Antibody variants against a ubiquitin Mut7-C domain-containing protein

The surface covered by this antibody Fv lay on a ubiquitin Mut7-C domain-containing protein from Anaerolineae. It consisted mainly of a short helix and nearby loops, with a strand at one edge, and it mixed acidic and basic side chains with aliphatic and aromatic patches. All structures and binding outcomes described here were predicted by computation, not measured.

Target sequence: MVEVRVFGALWEHLEPRLELDLERCDVSVADLIARLGIDPAEVGIVTVDGRQSNFDKFVPASCRVCIFPLMSGG

Starting design: VH: QVQLVQSGAEVKKPGASVKVSCKASGYTFTDYGMHWVRQAPGQGLEWMGRIRSDDGETKYAPRLQDRVTMTRDTSTSTVYMELSSLRSEDTAVYYCARLAPYEPAYWGQGTTVTVSS VL: DVVMTQSPLSLPVTLGQPASISCKSSQSLEDDIIPILLNWFQQRPGQSPRRLIYWASTLDSGVPDRFSGSGSGTDFTLKISRVEAEDVGVYYCMQRLQVPVTFGQGTRLEIK

In silico complex, binder last:
Amino acid sequence: MVEVRVFGALWEHLEPRLELDLERCDVSVADLIARLGIDPAEVGIVTVDGRQSNFDKFVPASCRVCIFPLMSGG
Amino acid sequence: QVQLVQSGAEVKKPGASVKVSCKASGYTFTDYGMHWVRQAPGQGLEWMGRIRSDDGETKYAPRLQDRVTMTRDTSTSTVYMELSSLRSEDTAVYYCARLAPYEPAYWGQGTTVTVSS
Amino acid sequence: DVVMTQSPLSLPVTLGQPASISCKSSQSLEDDIIPILLNWFQQRPGQSPRRLIYWASTLDSGVPDRFSGSGSGTDFTLKISRVEAEDVGVYYCMQRLQVPVTFGQGTRLEIK
Repeated sequence: MVEVRVFGALWEHLEPRLELDLERCDVSVADLIARLGIDPAEVGIVTVDGRQSNFDKFVPASCRVCIFPLMSGG
Repeated sequence: QVQLVQSGAEVKKPGASVKVSCKASGYTFTDYGMHWVRQAPGQGLEWMGRIRSDDGETKYAPRLQDRVTMTRDTSTSTVYMELSSLRSEDTAVYYCARLAPYEPAYWGQGTTVTVSS
Repeated sequence: DVVMTQSPLSLPVTLGQPASISCKSSQSLEDDIIPILLNWFQQRPGQSPRRLIYWASTLDSGVPDRFSGSGSGTDFTLKISRVEAEDVGVYYCMQRLQVPVTFGQGTRLEIK
């Protein structure tokens, strides 16, 4: 079971917490971002089980993916 | 720059095994998986399987799972594909490929394996 | 296994004219949660394959915009708006939604 949590005001229209069952399909962080309709240019950090991840990393069958926005203004 | 460099051509007899290497450079090896795809002369592409470089987890094409083994060595950033019990229909060019879903795909140069008596 | 069927298998085209290649999957590639995991590859004579399109319609970096992909469900299309001499080669669709990953048979594009 993959749990996806999305943070950020620009994405308030999305469900902030999703659960996915990805037993047989290799799915990347990028695939999830595309599925959610999130502009990758607006993503700051993605974590998989609390560790920062690039977009092309395949997600484990059981993990938590957290998507955070870019920090505006630094 | 991302590069995938494969081992050289091989000629084998039926019943033997072959092990093809694919050395990766230009990126963090453990962040990506590696696929193996083969192409018989004049034929299309056939997916053989993939290995995750971080933990070594594999998925194989069912028609090859009895004969294929994929391994990796993180200290040398190298992936290996071994095919056993070779038959003449295993004659093909064997490619390793980093088929990242978002970033560009990269392919090795191919390794010709010829199986003949 | 998901069978990927391409048509035509051979495609002679006049330079500067459009080309269209069909790819049909034996099962829908649509998912509620995952995007359409359908890729298009080009293989020029004597070369390794090169990805052109991912997610059915997204153009890969460095690929000329005369290439486009479309489709949904089981029906997918690769189009070249104006064929150039460098486009000669074999084109493959590929699905990665289900294991095993499967390719179409290939479409050989030639200049007539």

Residues are numbered sequentially along each chain, not by an antibody scheme. Binder residues carry the prefix VH or VL, and all others belong to the target.

In the starting model, CDR-H2 supplied charge partners, with VH Arg50 and VH Lys59 facing Asp26 and VH Asp54 facing Lys57. CDR-H3 lay over Asp56 and its surroundings. VL Trp55 and VL Arg96 engaged Asp31 on the helix, while CDR-L1 reached toward Leu20, Val27 and Arg35. Each step was made on the current lead, the best design up to that point, and compared with it.

The first step put asparagine in place of VL Ile33, in CDR-L1, and predicted affinity was higher. Isoleucine had rested against Leu20 and made a backbone hydrogen bond to Arg35. Asparagine instead touched Leu18 and hydrogen-bonded to the backbone of Glu19, while VL Pro35 settled against Ala34 and Arg35. An amide suits exposed backbone, although the reseating of the loop may have mattered as much. This variant became the current lead.

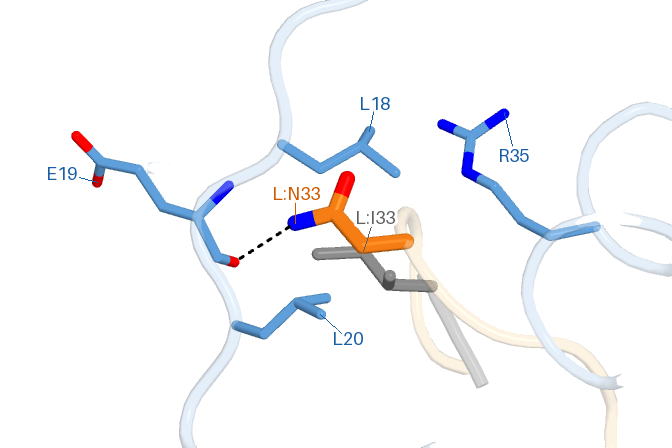
Asparagine (orange) in place of VL Ile33 (gray), with target residues Leu18, Glu19, Leu20 and Arg35 in blue. Throughout, dashed lines are the polar contacts of just the one model drawn; some don't hold up in repeat predictions, and the text doesn't count them.

With arginine in place of VH Tyr102, in CDR-H3, the design underperformed in silico. Arginine kept the contact with Ala30 and the backbone hydrogen bond to Asp56, and added a salt bridge to that aspartate, but it left Pro40 and Phe55. VH Tyr32 also lost touch with Asp56. The charge pair apparently could not replace an aromatic ring lying on a nonpolar patch, and tyrosine stayed.

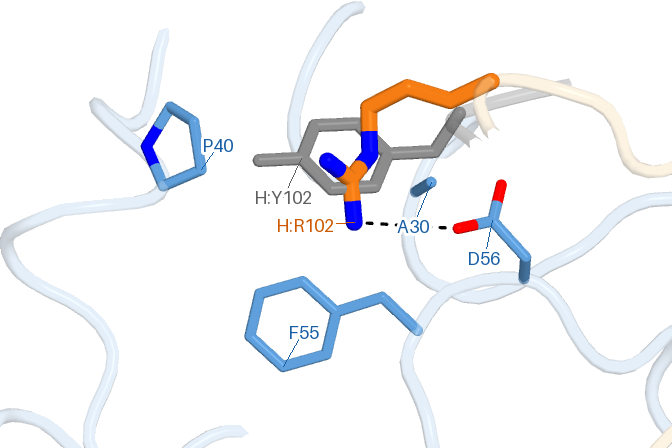
Arginine in place of VH Tyr102, beside target Ala30, Pro40, Phe55 and Asp56.

The next step combined threonine in place of VH Gly33, in CDR-H1, with histidine in place of VL Val101, in CDR-L3. Together they were expected to reduce affinity, and neither was kept. Glycine had only grazed Phe58, and valine had made no lasting contact. Threonine now packed against Phe58 and histidine hydrogen-bonded to Asp26. These seemingly favorable contacts did not explain the decline.

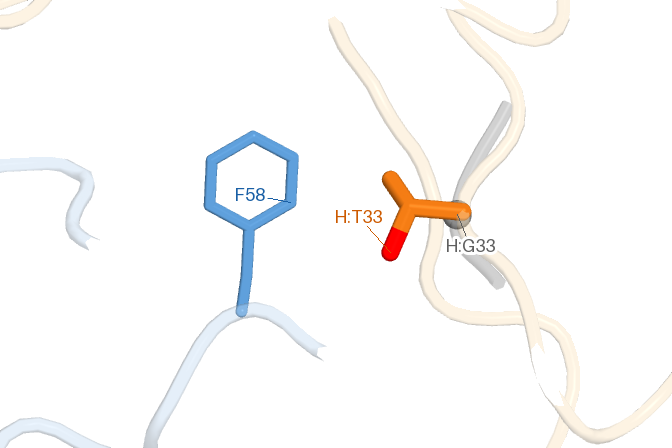
Threonine in place of VH Gly33 near target Phe58, with the old binder laid onto the new pose.

Lysine in place of VH Ala100, in CDR-H3, came with glutamine in place of VL Asn33, and predicted affinity was far lower. Alanine had sat against Asp56, and asparagine against Leu18 and Glu19. The variant could not be placed reliably on the target, so its contacts were unknown and neither swap could be singled out. Both were dropped.

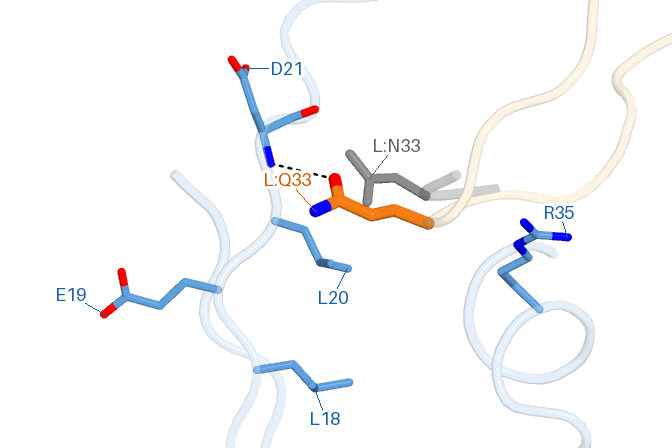
Glutamine in place of VL Asn33, with target Leu18, Glu19, Leu20, Asp21 and Arg35.

Glutamate in place of VL Ile34, in CDR-L1, was expected to reduce affinity greatly. Isoleucine had packed against Val27, whereas glutamate formed a salt bridge with Arg35. Its neighbors were disturbed too: VL Asp32 lost its backbone hydrogen bond to Arg35, and VL Asn33 let go of Leu18 and Glu19. The isoleucine, which was retained, probably served as a hydrophobic anchor for the loop.

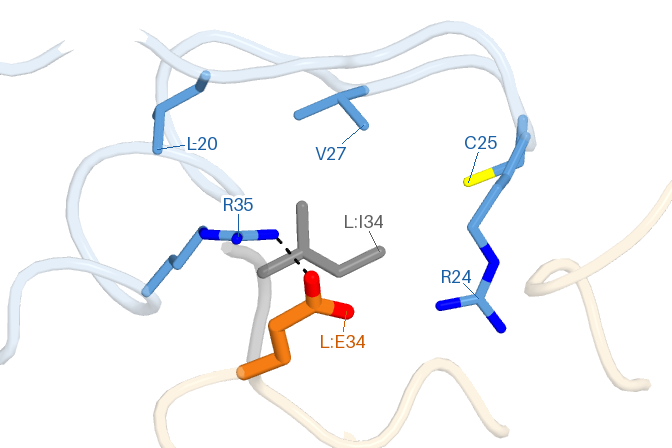
Glutamate in place of VL Ile34, among target Leu20, Arg24, Cys25, Val27 and Arg35.

Three swaps were then made together: tyrosine in place of VH Gly33, phenylalanine in place of VL Asn33, and histidine in place of VL Leu37, also in CDR-L1. The variant underperformed in silico by a wide margin and was set aside. Glycine had been at the edge of Phe58, leucine had brushed Cys25 and Asp31, and asparagine had bonded to the Glu19 backbone. Added bulk may have crowded the interface, but no trustworthy model of the complex emerged to show it.

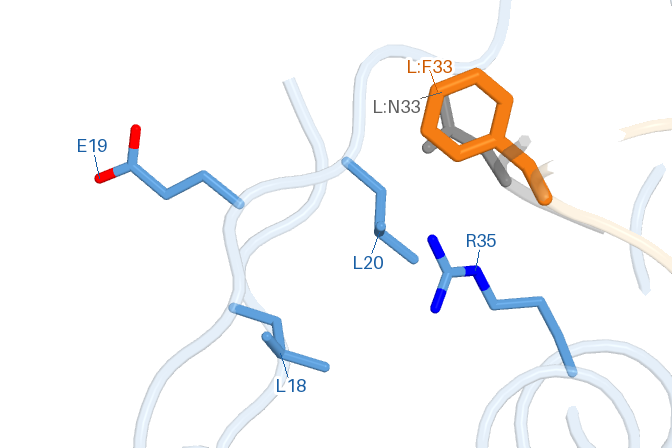
Phenylalanine in place of VL Asn33, with target Leu18, Glu19, Leu20 and Arg35.

Arginine in place of VH Lys59, in CDR-H2, left predicted affinity about the same. In the current lead, lysine only skimmed Leu22, Glu23 and Asp26. Arginine reached the backbone of Leu22 with a hydrogen bond and formed a salt bridge with Asp26. Such polar contacts may only have repaid the cost of displacing water and ordering a flexible side chain. Lysine remained.

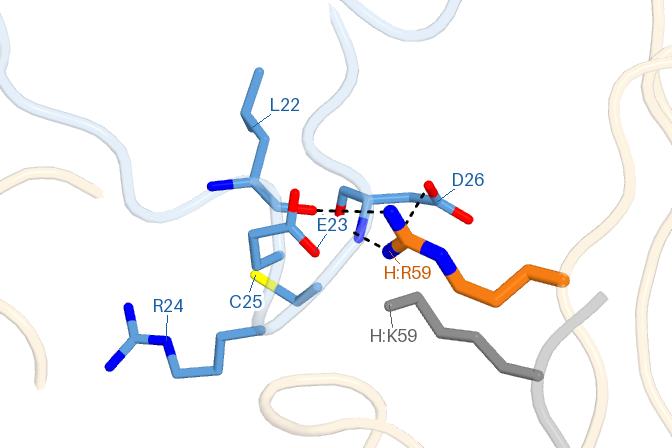
Arginine in place of VH Lys59, alongside the target stretch from Leu22 to Asp26.

With leucine in place of VH Arg50, in the same loop, predicted affinity was far lower. Leucine still touched Asp26 but offered its carboxylate no salt bridge. Farther away, VL Asn33 lost its hold on Leu18 and Glu19, and VL Val99 lost a main-chain hydrogen bond with Arg24. This charge pair seemed to help position the whole Fv, and the arginine was kept.

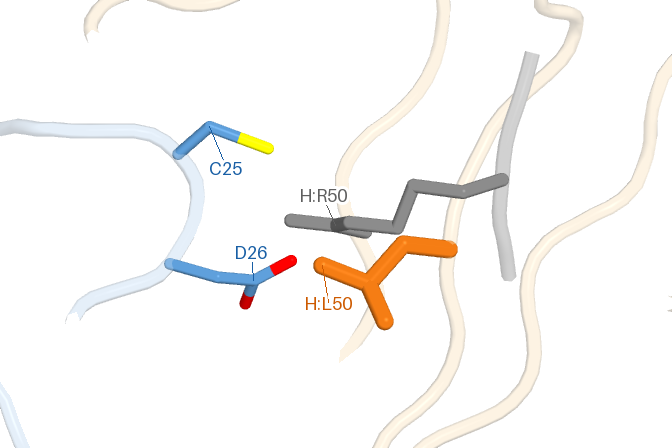
Leucine in place of VH Arg50, next to target Cys25 and Asp26.

A variant with arginine in place of VL Asn33 underperformed in silico and was not carried forward. Arginine preserved the hydrogen bond to the Glu19 backbone but lay against Leu20 instead of Leu18, and VH contacts around Asn54 and Phe58 shifted. The hydrogen bond alone therefore seemed insufficient, and a long, charged side chain may have fitted this edge less well.

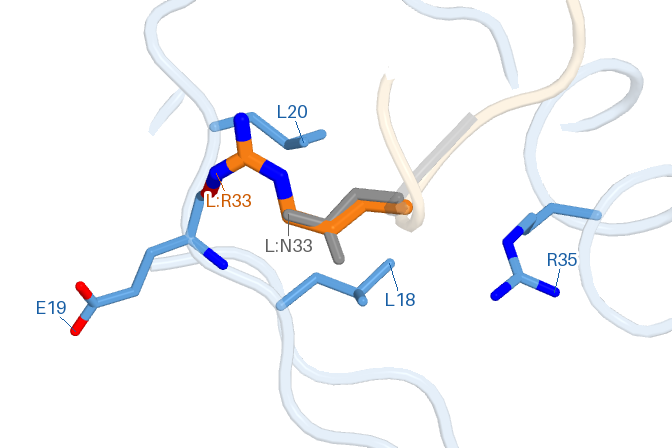
Arginine in place of VL Asn33, with target Leu18, Glu19, Leu20 and Arg35.

Leucine in place of VH Gly33 performed about as well as the current lead in silico. Where glycine had hardly reached Phe58, leucine packed against both it and Asp26. VH Pro101 gained contact with Phe58 as VH Arg52 lost it, and VL Arg96 bonded to the Asp26 backbone. There was evidently room for a side chain, but filling it brought no clear gain, so glycine stayed.

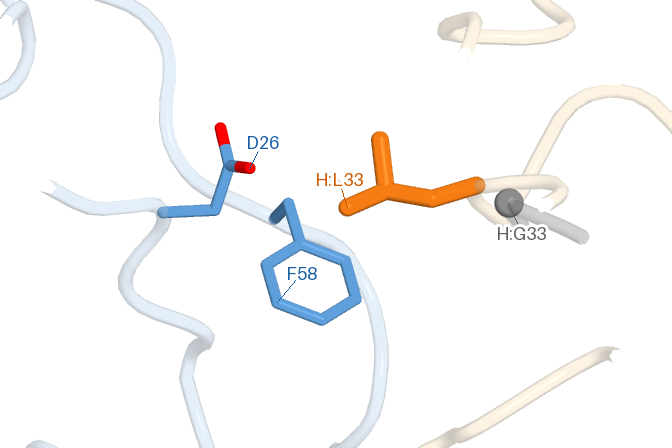
Leucine in place of VH Gly33, near target Asp26 and Phe58.

Another step brought aspartate in place of VH Arg52 in CDR-H2, histidine in place of VH Pro101 in CDR-H3, and tyrosine in place of VL Asn33. The combination was expected to enhance affinity and became the current lead. Arginine had paired with Asp26, whereas aspartate paired with Lys57, stayed against Phe58 and hydrogen-bonded to its backbone. VH Asp55 also gained a salt bridge to Lys57.

Proline had rested on Ser28, Asp31 and Asp56, while histidine touched Ala30 and hydrogen-bonded to Asp56, contacts that VH Tyr102 gave up. The new VL tyrosine covered Leu18 and Leu20 without the bond to Glu19. Better charge matching around Lys57 was a plausible contributor, but the step did not separate the three swaps.

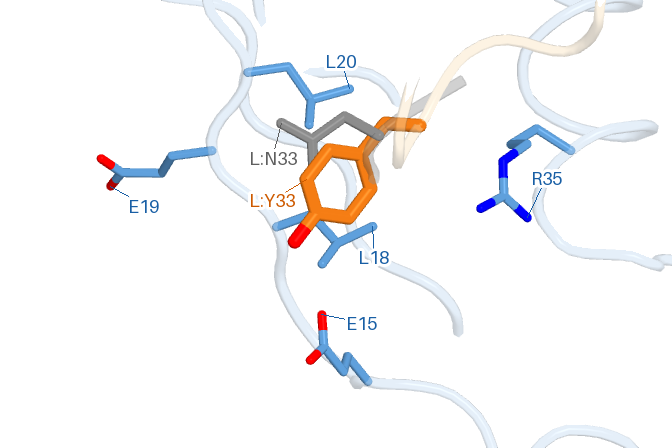
Tyrosine in place of VL Asn33, with target Glu15, Leu18, Glu19, Leu20 and Arg35.

Glycine in place of VH Asp55, in CDR-H2, lowered predicted affinity. The salt bridge to Lys57 disappeared, glycine found no stable contact, and VH Asp52 lost its hydrogen bond to the Phe58 backbone. The missing charge, perhaps along with a more flexible loop, was the likely cause. The aspartate was retained.

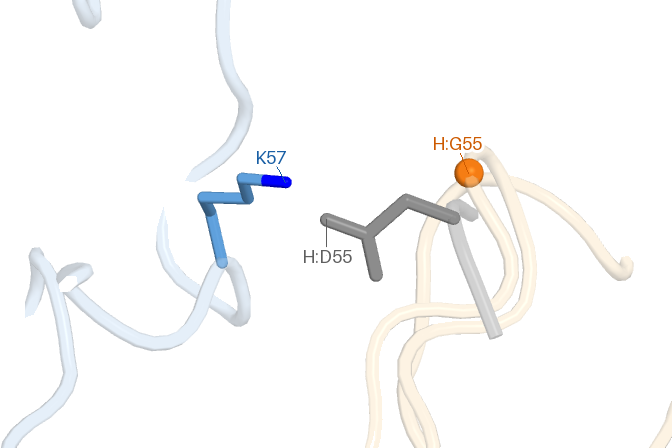
Glycine in place of VH Asp55, near target Lys57.

When asparagine was put back in place of VL Tyr33, predicted affinity was essentially unchanged. Tyrosine had covered Leu18 and Leu20, while asparagine touched only Leu20. Elsewhere, VH Tyr102 regained Ala30 and some contacts lapsed, including that of VL Ile34 with Leu22. The tie suggested that the earlier three-swap gain had come mainly from one or both VH swaps. Tyrosine remained in the current lead.

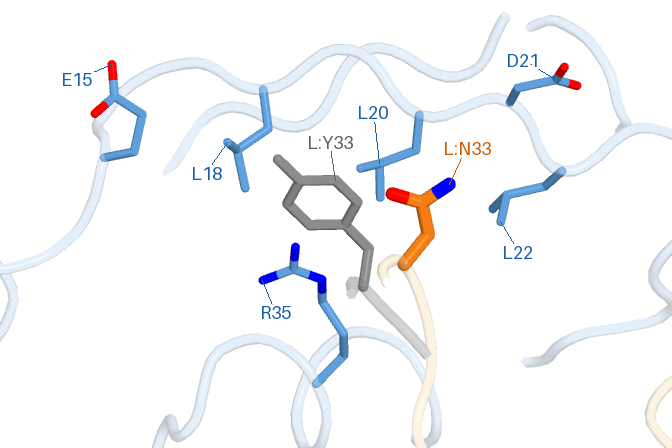
Asparagine in place of VL Tyr33, with target Glu15, Leu18, Leu20, Asp21, Leu22 and Arg35.

Glutamate in place of VH Asp52, paired with tyrosine in place of VL Ile34, strongly underperformed in silico. Glutamate held on to Phe58 but lost the salt bridge with Lys57, despite carrying the same charge. Tyrosine kept isoleucine's contacts with Leu22 and Val27 and exchanged Cys25 for Leu32, while VL Tyr33 slipped off Leu18. The longer acid, the bulkier ring or both could have been responsible, and neither was kept.

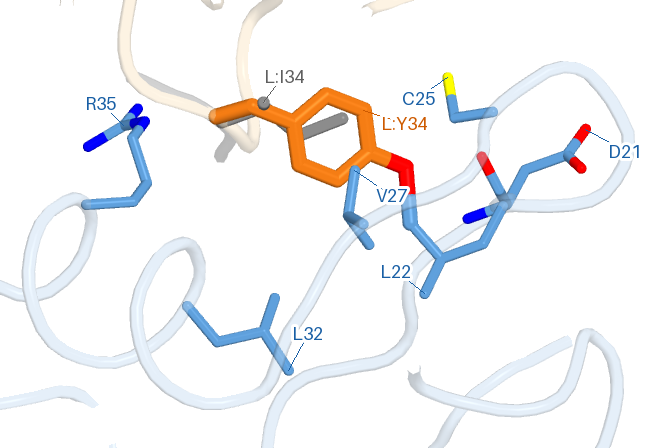
Tyrosine in place of VL Ile34, among target Asp21, Leu22, Cys25, Val27, Leu32 and Arg35.

Threonine in place of VH Gly33 and histidine in place of VL Val101 were then tried again, and this time the pair outperformed the current lead in silico and was kept. Glycine and valine had again offered little or no contact. Threonine packed against Phe58 and histidine hydrogen-bonded to Asp26 as before, but threonine now also formed hydrogen bonds with Asp56. VH His35 met Phe58 as VH Asp52 withdrew from it, and VH Tyr102 reached Ala30 and the backbone of Ala34. The three swaps adopted in the meantime had presumably changed how the loops sat, allowing the same pair to fit better.

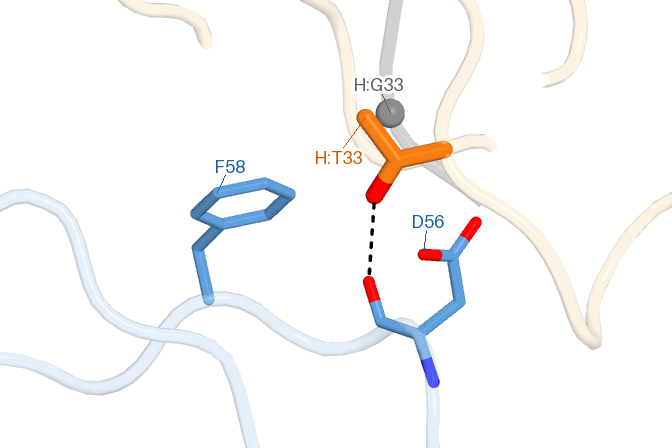
Threonine in place of VH Gly33, beside target Asp56 and Phe58.

This variant was the best of the series, with a predicted affinity far higher than that of the starting design and a confidently modelled interface. It differed from the start by VH Thr33, VH Asp52, VH His101, VL Tyr33 and VL His101.

Final design: VH: QVQLVQSGAEVKKPGASVKVSCKASGYTFTDYTMHWVRQAPGQGLEWMGRIDSDDGETKYAPRLQDRVTMTRDTSTSTVYMELSSLRSEDTAVYYCARLAHYEPAYWGQGTTVTVSS VL: DVVMTQSPLSLPVTLGQPASISCKSSQSLEDDYIPILLNWFQQRPGQSPRRLIYWASTLDSGVPDRFSGSGSGTDFTLKISRVEAEDVGVYYCMQRLQVPHTFGQGTRLEIK

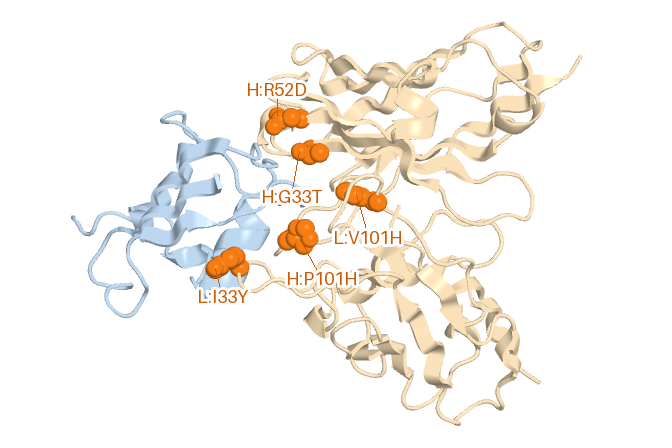
The whole final complex, with the target in pale blue, the binder in pale orange and the side chains that differ from the start as orange spheres.

Overall, the predictions favored a binder that matched this target's charges locally: arginine at VH 50 opposite Asp26, and aspartates at VH 52 and VH 55 opposite Lys57. Single swaps supported VH Arg50 and VH Asp55, while VH Asp52 was tested only in combinations. On the nonpolar patches they favored tyrosine at VH 102, over Pro40 and Phe55, and isoleucine at VL 34, against Val27. VL Trp55 and VL Arg96 engaged Asp31 in both the first and last models but were never varied. Threonine at VH 33 with histidine at VL 101 helped only in the design that already carried VH Asp52, VH His101 and VL Tyr33. At VL 33, asparagine did better than isoleucine or arginine and later tied with tyrosine.

The predictions disfavored removing the charge partners of Asp26 and Lys57, and trading the packing at VH 102 or VL 34 for a new salt bridge. Lysine at VH 100, tyrosine at VH 33, histidine at VL 37, glutamate at VH 52, tyrosine at VL 34, and glutamine or phenylalanine at VL 33 appeared only in combinations with far lower predicted affinity, which left each of them suspect without establishing its individual effect.